Variants of a minibinder against a cyanobacterial CopG family transcriptional regulator

Target sequence: MNNSLYDMNNAELRQYLSENRNDETAFSQALEVLLSRKKDGFKYPAPQSMTYEEVEAIFKFKLNEDN

Starting binder sequence: SARKTRMVYMVLAILLDELKKEPSVTKKEKKIIKKMKKTLMKLQKKGSSLKDAEHAVLKILRENKDDASKDFLVDALSALKSSLALA

Folding the sequences together gives this model.
């Protein structure tokens, strides 16, 4: 089942996730295939240009947002 | 480094919070996010590795698969991968 995940359609991948829920590598690999097919899968980009202090400020602010 | 590890934990928590705000996210899926955030907080306080954080998030997703849509599982993985890329 190495590169064969990319040959599966989305329905087959959902079944694969169910059959392999106790196999972390297989489960994550199937989700990665689904992620690669999602056009808007980049809506949460990493803040790669931010400093630790900038991230910490956002983190502390969001920690105070309960909803 | 310890600062980089803490930064990854903080970014992951931020991204999970943003996912929680998506209108398609169900009440059950919000509970999954809450469990992930609580588990990550405990791991961070213990000084656990990012490998441990990755395993913990994936374990929660696998254990709660039946309460989550495919789109939610993919978005949660995206948040995890984006955060880990900072390391």
């Amino acid at each position: 089942m190495n590169n064969s995940l990319y040959d599966m359609n989305n329905a087959e991948l959902r079944q694969y996730l169910s059959e392999n829920r106790n196999d972390e590598t297989a489960f994550s690999q199937a989700l990665e295939v689904l992620l690669s097919r999602k056009k808007d899968g980049f809506k949460y980009p990493a803040p790669q240009s931010m400093t630790y202090e900038e991230v910490e400020a956002i983190f502390k602010f969001k920690l105070n947002e309960d909803n | 480094s310890a600062r980089k590890t803490r930064m990854v934990y903080m970014v992951l928590a931020i991204l999970l919070d943003e996912l929680k705000k998506e209108p398609s996210v169900t009440k059950k899926e919000k509970k999954i996010i809450k469990k992930m955030k609580k588990t990550l907080m405990k791991l961070q306080k213990k000084g656990s590795s990012l490998k441990d954080a990755e395993h913990a998030v994936l374990k929660i997703l696998r254990e709660n698969k039946d309460d989550a849509s495919k789109d939610f599982l993919v978005d949660a993985l995206s948040a995890l991968k984006s955060s880990l890329a900072l390391a």

The site on the target, a CopG family regulator from Cyanophyceae, had two main patches. Helix 1 of the 87-residue binder lay along target Tyr52, Val55, Ile58 and Phe59. Binder helices 3 and 4 and their connecting loop covered target Leu17, Phe27, Leu31, Leu34 and Leu35, bordered by the charged Arg21, Glu24 and Glu32. All structures and outcomes reported here were predicted by computation and have not been verified by measurement.

1. With tryptophan in place of binder Glu22, contact with the target was predicted to weaken greatly. This loop glutamate had no consistent target partner in the starting design, so its contacts did not explain the loss. The variant could not be reliably placed on the target, and the starting design remained the running best.

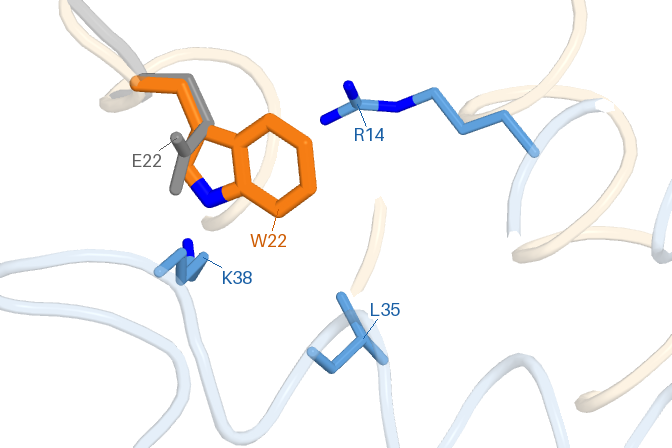
Tryptophan (orange) in place of binder Glu22 (gray), with target Arg14, Leu35 and Lys38 (blue) and the old binder overlaid on the new pose. Throughout, dashed lines are the polar contacts of just the one model drawn; the text counts only contacts that most of the models share.

2. Given glutamate in place of Arg6 and valine in place of Arg62, the binder was expected to bind far worse. Arg6, in helix 1, had hydrogen-bonded to target Tyr52 and paired with Glu56. Arg62, in helix 3, had engaged the target's Arg21 backbone, Glu24 and Phe27. No dependable complex emerged, perhaps because positive charge was removed beside both target glutamates, although neither change was tested alone.

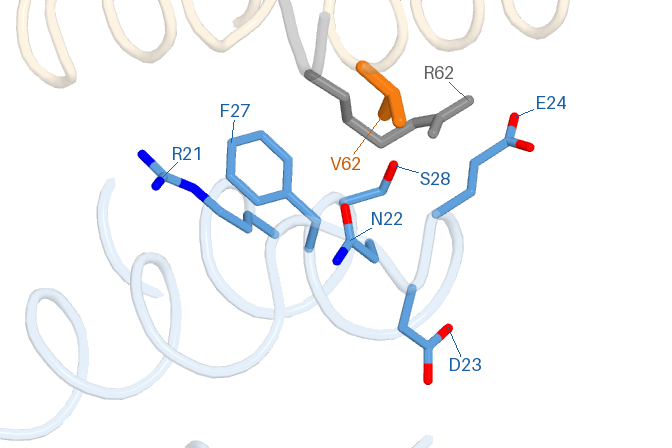
Valine in place of binder Arg62, with target Arg21, Glu24 and Phe27.

3. The modelled interface was much less stable with valine in place of binder Ile14 and tyrosine in place of Ala85. Ile14, in helix 1, had rested against target Ile58, Phe59 and Lys62, while Ala85, in helix 4, only grazed target Gln48. Reduced nonpolar packing or added bulk could have been responsible, but the new arrangement was too uncertain to tell.

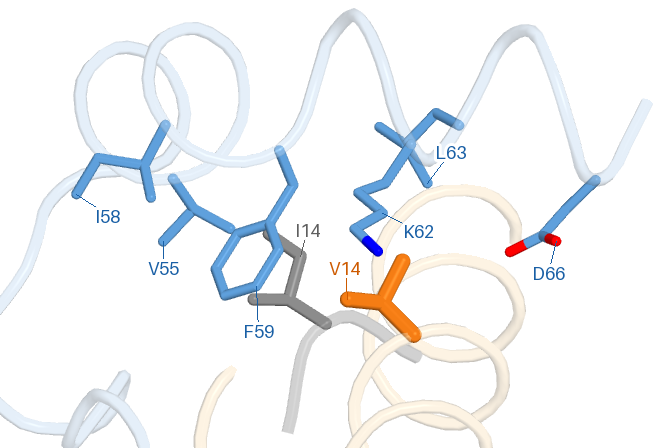
Valine in place of binder Ile14, with target Ile58, Phe59 and Lys62.

4. Tyrosine in place of binder Met7, together with lysine in place of His55, appeared to impair predicted binding severely. Met7, in helix 1, had fitted against target Tyr52 and Val55, and His55, in helix 3, had hydrogen-bonded to target Glu24. The variant had no well-defined binding position. A rigid ring may have fitted less well than flexible methionine, or lysine may have failed to reproduce the histidine's geometry.

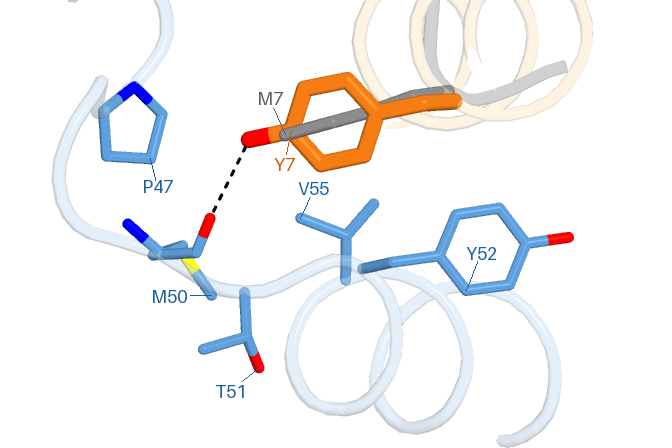
Tyrosine in place of binder Met7, with target Pro47, Tyr52 and Val55.

5. This trial concerned tryptophan in place of binder Met10 and methionine in place of Asp17, which together helped predicted binding. Both lay in helix 1. Trp10 retained contact with target Tyr52, Val55, Glu56 and Phe59. Whereas Asp17 had scarcely reached target Lys62, Met17 lay against it and against Phe59, Leu63 and Asp66, a partly nonpolar surface that plausibly suited an uncharged chain. Binder Lys20, Lys37 and Met41 also gained contacts, although Arg6 lost its salt bridge. Both changes were carried into the new running best.

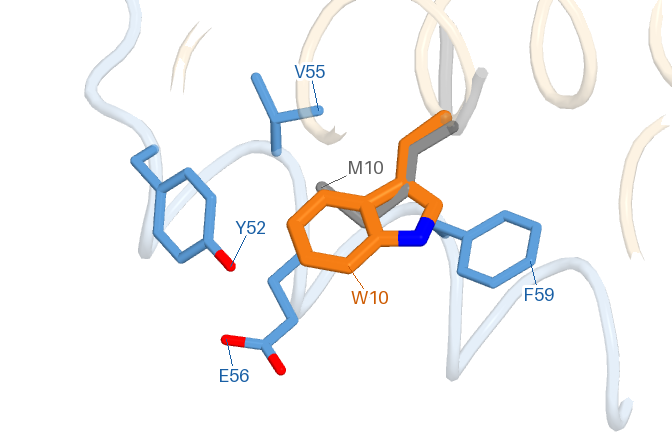
Tryptophan in place of binder Met10, with target Tyr52, Val55, Glu56 and Phe59.

6. When the binder had phenylalanine in place of Val11 and lysine in place of Arg62, contact was predicted to weaken sharply. Val11, in helix 1, had sat against target Pro47 and Val55, where a ring may have lacked room. Lysine preserved the charge of Arg62 but perhaps not its hydrogen bonding to the target's Arg21 backbone. The new contacts could not be established, and the two effects were not separated.

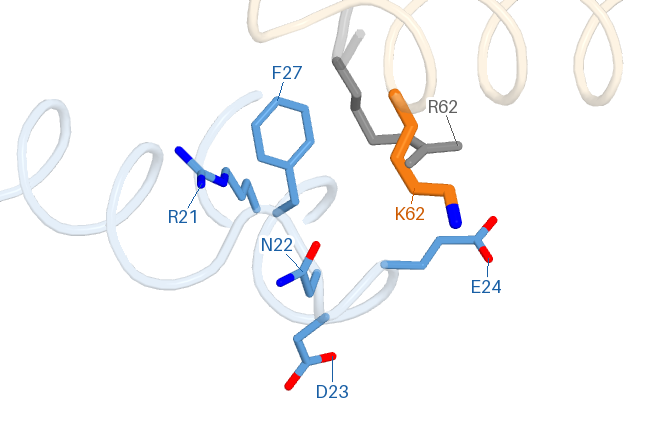
Lysine in place of binder Arg62, with target Arg21, Glu24 and Phe27.

7. With isoleucine in place of Lys81, the binder was expected to bind much less well. This helix 4 lysine had formed a salt bridge with target Glu32. No trustworthy bound structure was obtained, but a branched, nonpolar side chain was probably a poor partner for that carboxylate.

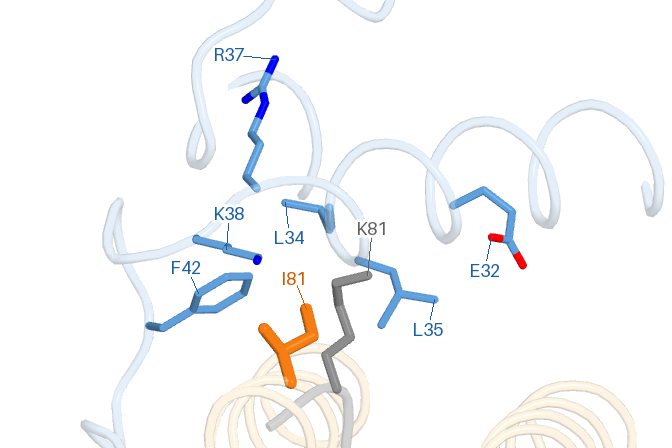
Isoleucine in place of binder Lys81, with target Glu32, Leu35 and Lys38.

8. The computed interface was less stable with tyrosine in place of binder Met17. The ring touched target Leu63 but gave up the methionine's contacts with Phe59, Lys62 and Asp66. Binder Glu18 and Lys21 also lost salt bridges to target Lys62 and Glu65, respectively. A flexible chain seemed to follow this surface better, and methionine was retained.

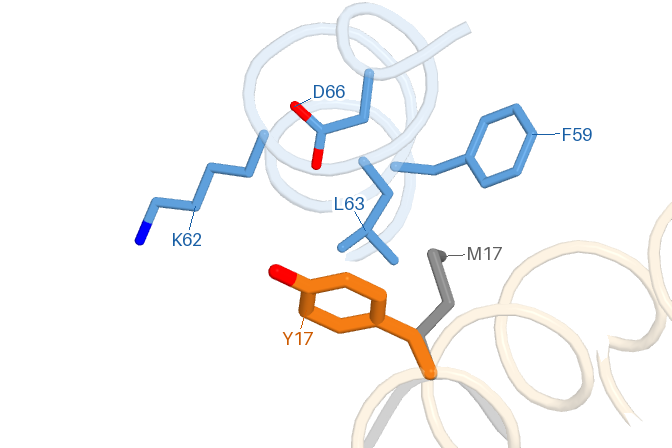
Tyrosine in place of binder Met17, with target Phe59, Lys62, Leu63 and Asp66.

9. Arginine in place of both binder Lys37 and His55 appeared to impair modelled binding greatly. Lys37, in helix 2, had touched target Leu63 and paired with Asp66, while His55 had hydrogen-bonded to target Glu24. The variant's placement was unreliable. Arginine should complement either acidic partner, so shape was a likelier difficulty than charge.

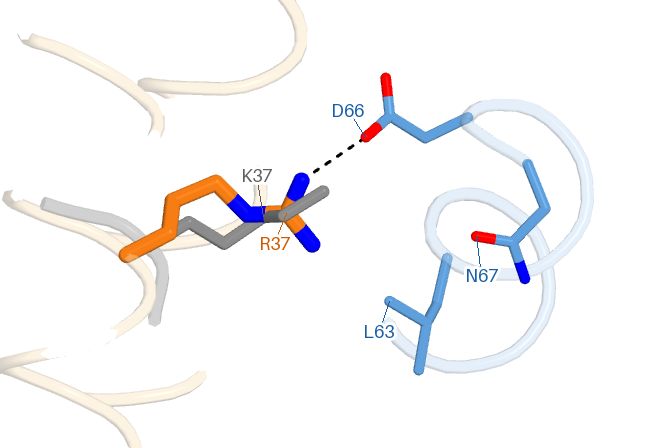
Arginine in place of binder Lys37, with target Leu63, Asp66 and Asn67.

10. The next change, arginine in place of binder Ala13, hurt predicted binding badly. This helix 1 position still touched target Phe59, but binder Lys20, Lys37 and Met41 lost their respective contacts with target Asp66, Leu63 and Phe59. The long, charged side chain may have held apart surfaces that alanine allowed to meet.

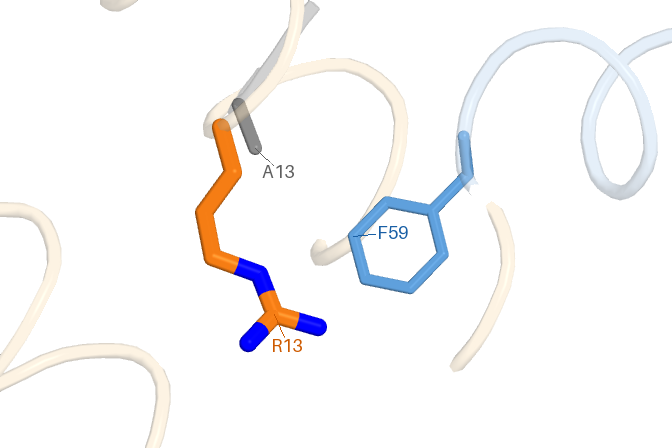
Arginine in place of binder Ala13, with target Phe59.

11. With tyrosine in place of binder Leu77, contact was predicted to strengthen. In helix 4, the leucine had rested on target Leu31 and Glu32. Tyrosine kept both, reached target Ser28 and Leu35, and hydrogen-bonded to Glu32. Its ring and hydroxyl plausibly suited this boundary between nonpolar and acidic surface. Although binder Ile14 and Leu73 lost some packing and Lys81 lost its salt bridge, the variant became the running best.

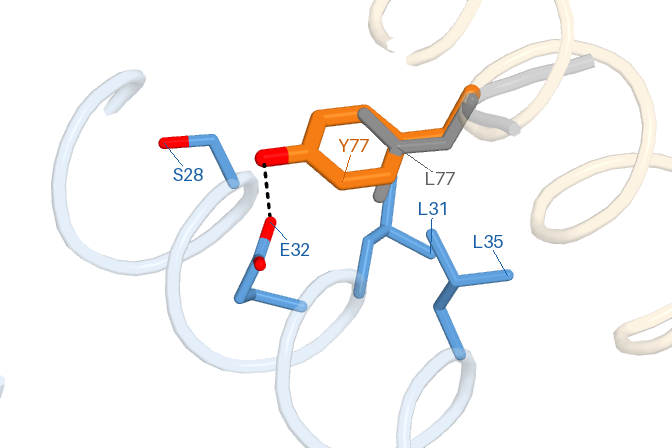
Tyrosine in place of binder Leu77, with target Ser28, Leu31, Glu32 and Leu35.

12. Given valine in place of Lys65, the binder was expected to bind better. This loop position gave up a hydrogen bond to target Ser18 but stayed against Leu17, Ser18 and Phe27, adding contact with Arg21 and a backbone hydrogen bond to Arg14. Binder Asp66 now bonded to target Ser18, and binder Leu61 reached target Phe27. Removing a positive charge near the target's arginines may have let the loop settle closer. The change joined the running best.

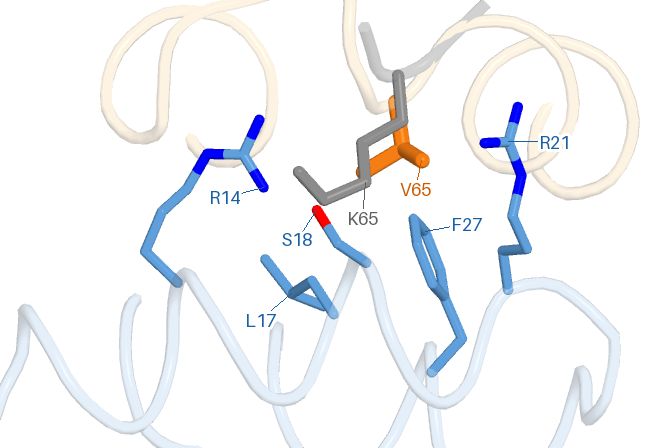
Valine in place of binder Lys65, with target Arg14, Leu17, Ser18, Arg21 and Phe27.

13. The modelled interface with arginine in place of binder Lys81 was about as stable as before. The lysine was again paired with target Glu32 in the running best, and arginine made the same salt bridge. Either positive side chain seemed adequate, and lysine was kept.

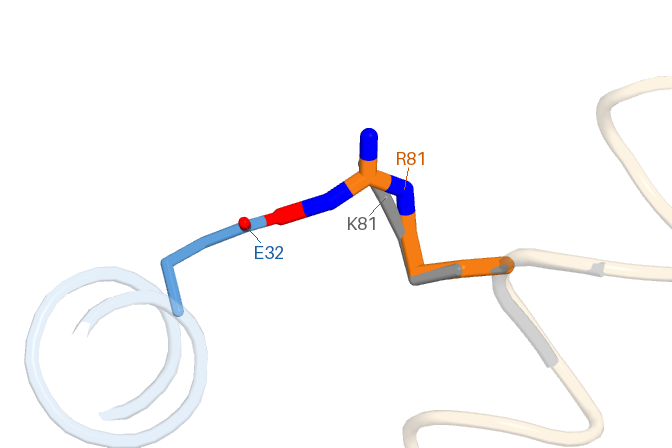
Arginine in place of binder Lys81, with target Glu32.

14. Methionine in place of binder Trp10 appeared to have little effect on predicted binding. Both side chains covered target Tyr52, Val55, Glu56 and Phe59, while contacts elsewhere were both gained and lost. This reversal suggested that Met17 supplied most of the gain in trial 5, although the design had changed in the meantime. Trp10 stayed in the running best.

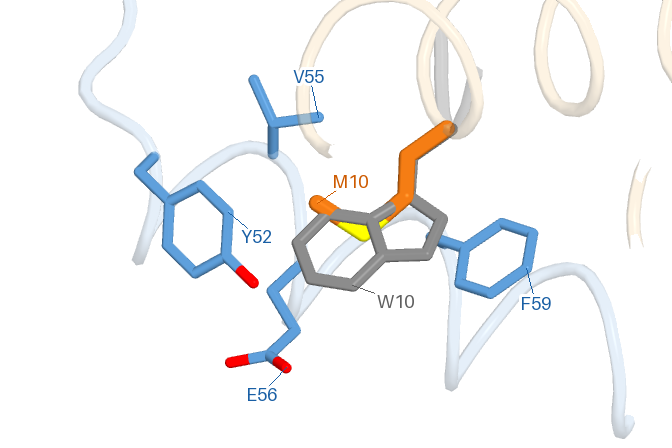
Methionine in place of binder Trp10, with target Tyr52, Val55, Glu56 and Phe59.

15. This trial concerned glutamate in place of binder Asp66, which left computed binding essentially unchanged. The longer loop residue kept the hydrogen bond to target Ser18 but lost the salt bridge with Arg21, suggesting that this pairing was dispensable. Aspartate was retained.

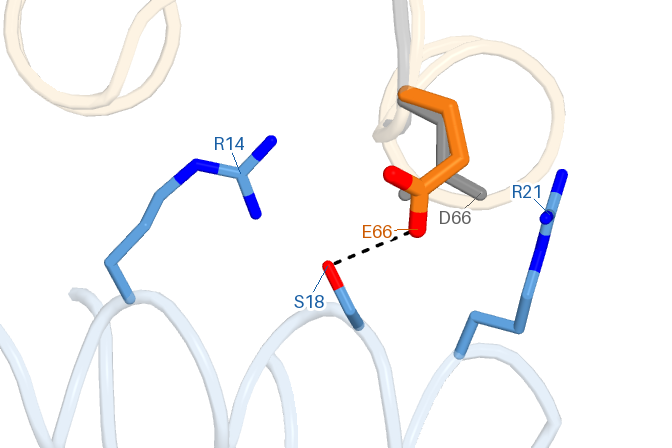
Glutamate in place of binder Asp66, with target Arg14, Ser18 and Arg21.

16. With glutamine in place of binder Glu22, contact was predicted to persist at about the same strength. In the running best, the glutamate paired with target Lys43 and hydrogen-bonded to Tyr44. Glutamine instead lay against target Phe42, as did binder Glu18 and Leu19, and this packing may have offset the lost polar contacts. The change was not adopted.

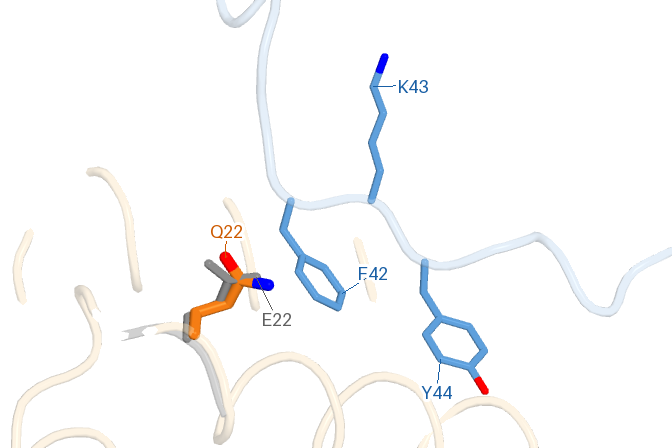
Glutamine in place of binder Glu22, with target Phe42, Lys43 and Tyr44.

The best design overall came from trial 12 and carried Trp10, Met17, Val65 and Tyr77. It was predicted to bind far better than the starting design, with a confidently modelled interface.

Final binder sequence: SARKTRMVYWVLAILLMELKKEPSVTKKEKKIIKKMKKTLMKLQKKGSSLKDAEHAVLKILRENVDDASKDFLVDAYSALKSSLALA

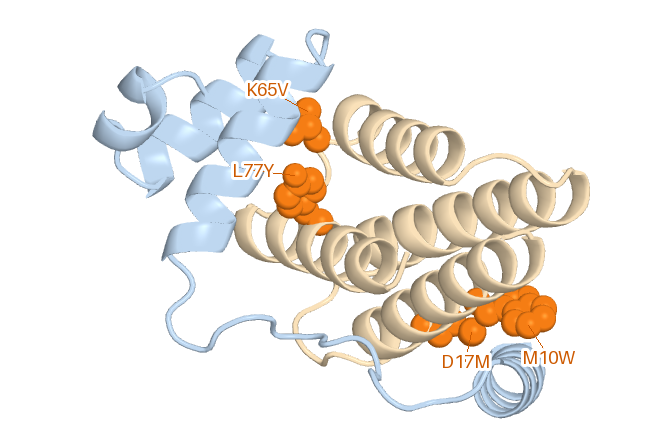
The final complex, with the target pale blue, the binder pale orange and side chains differing from the start as orange spheres.

Along the target helix bearing Phe59, the predictions favored a nonpolar binder face: methionine or tryptophan at position 10, a small residue at 13 and flexible methionine at 17. At the other patch, they favored compact, uncharged valine at binder position 65, tyrosine at 77 and a positive side chain at 81, opposite target Glu32. Binder position 66 accepted either acidic residue, and position 22 accepted glutamate or glutamine.

The predictions disfavored tryptophan at binder position 22, arginine at 13, tyrosine at 17 and isoleucine at 81. They also supported keeping binder Met7, Val11 and Ile14 for packing, and Arg6, Lys37, His55 and Arg62 for polar contacts, although these were changed only in paired trials and their individual importance remained uncertain.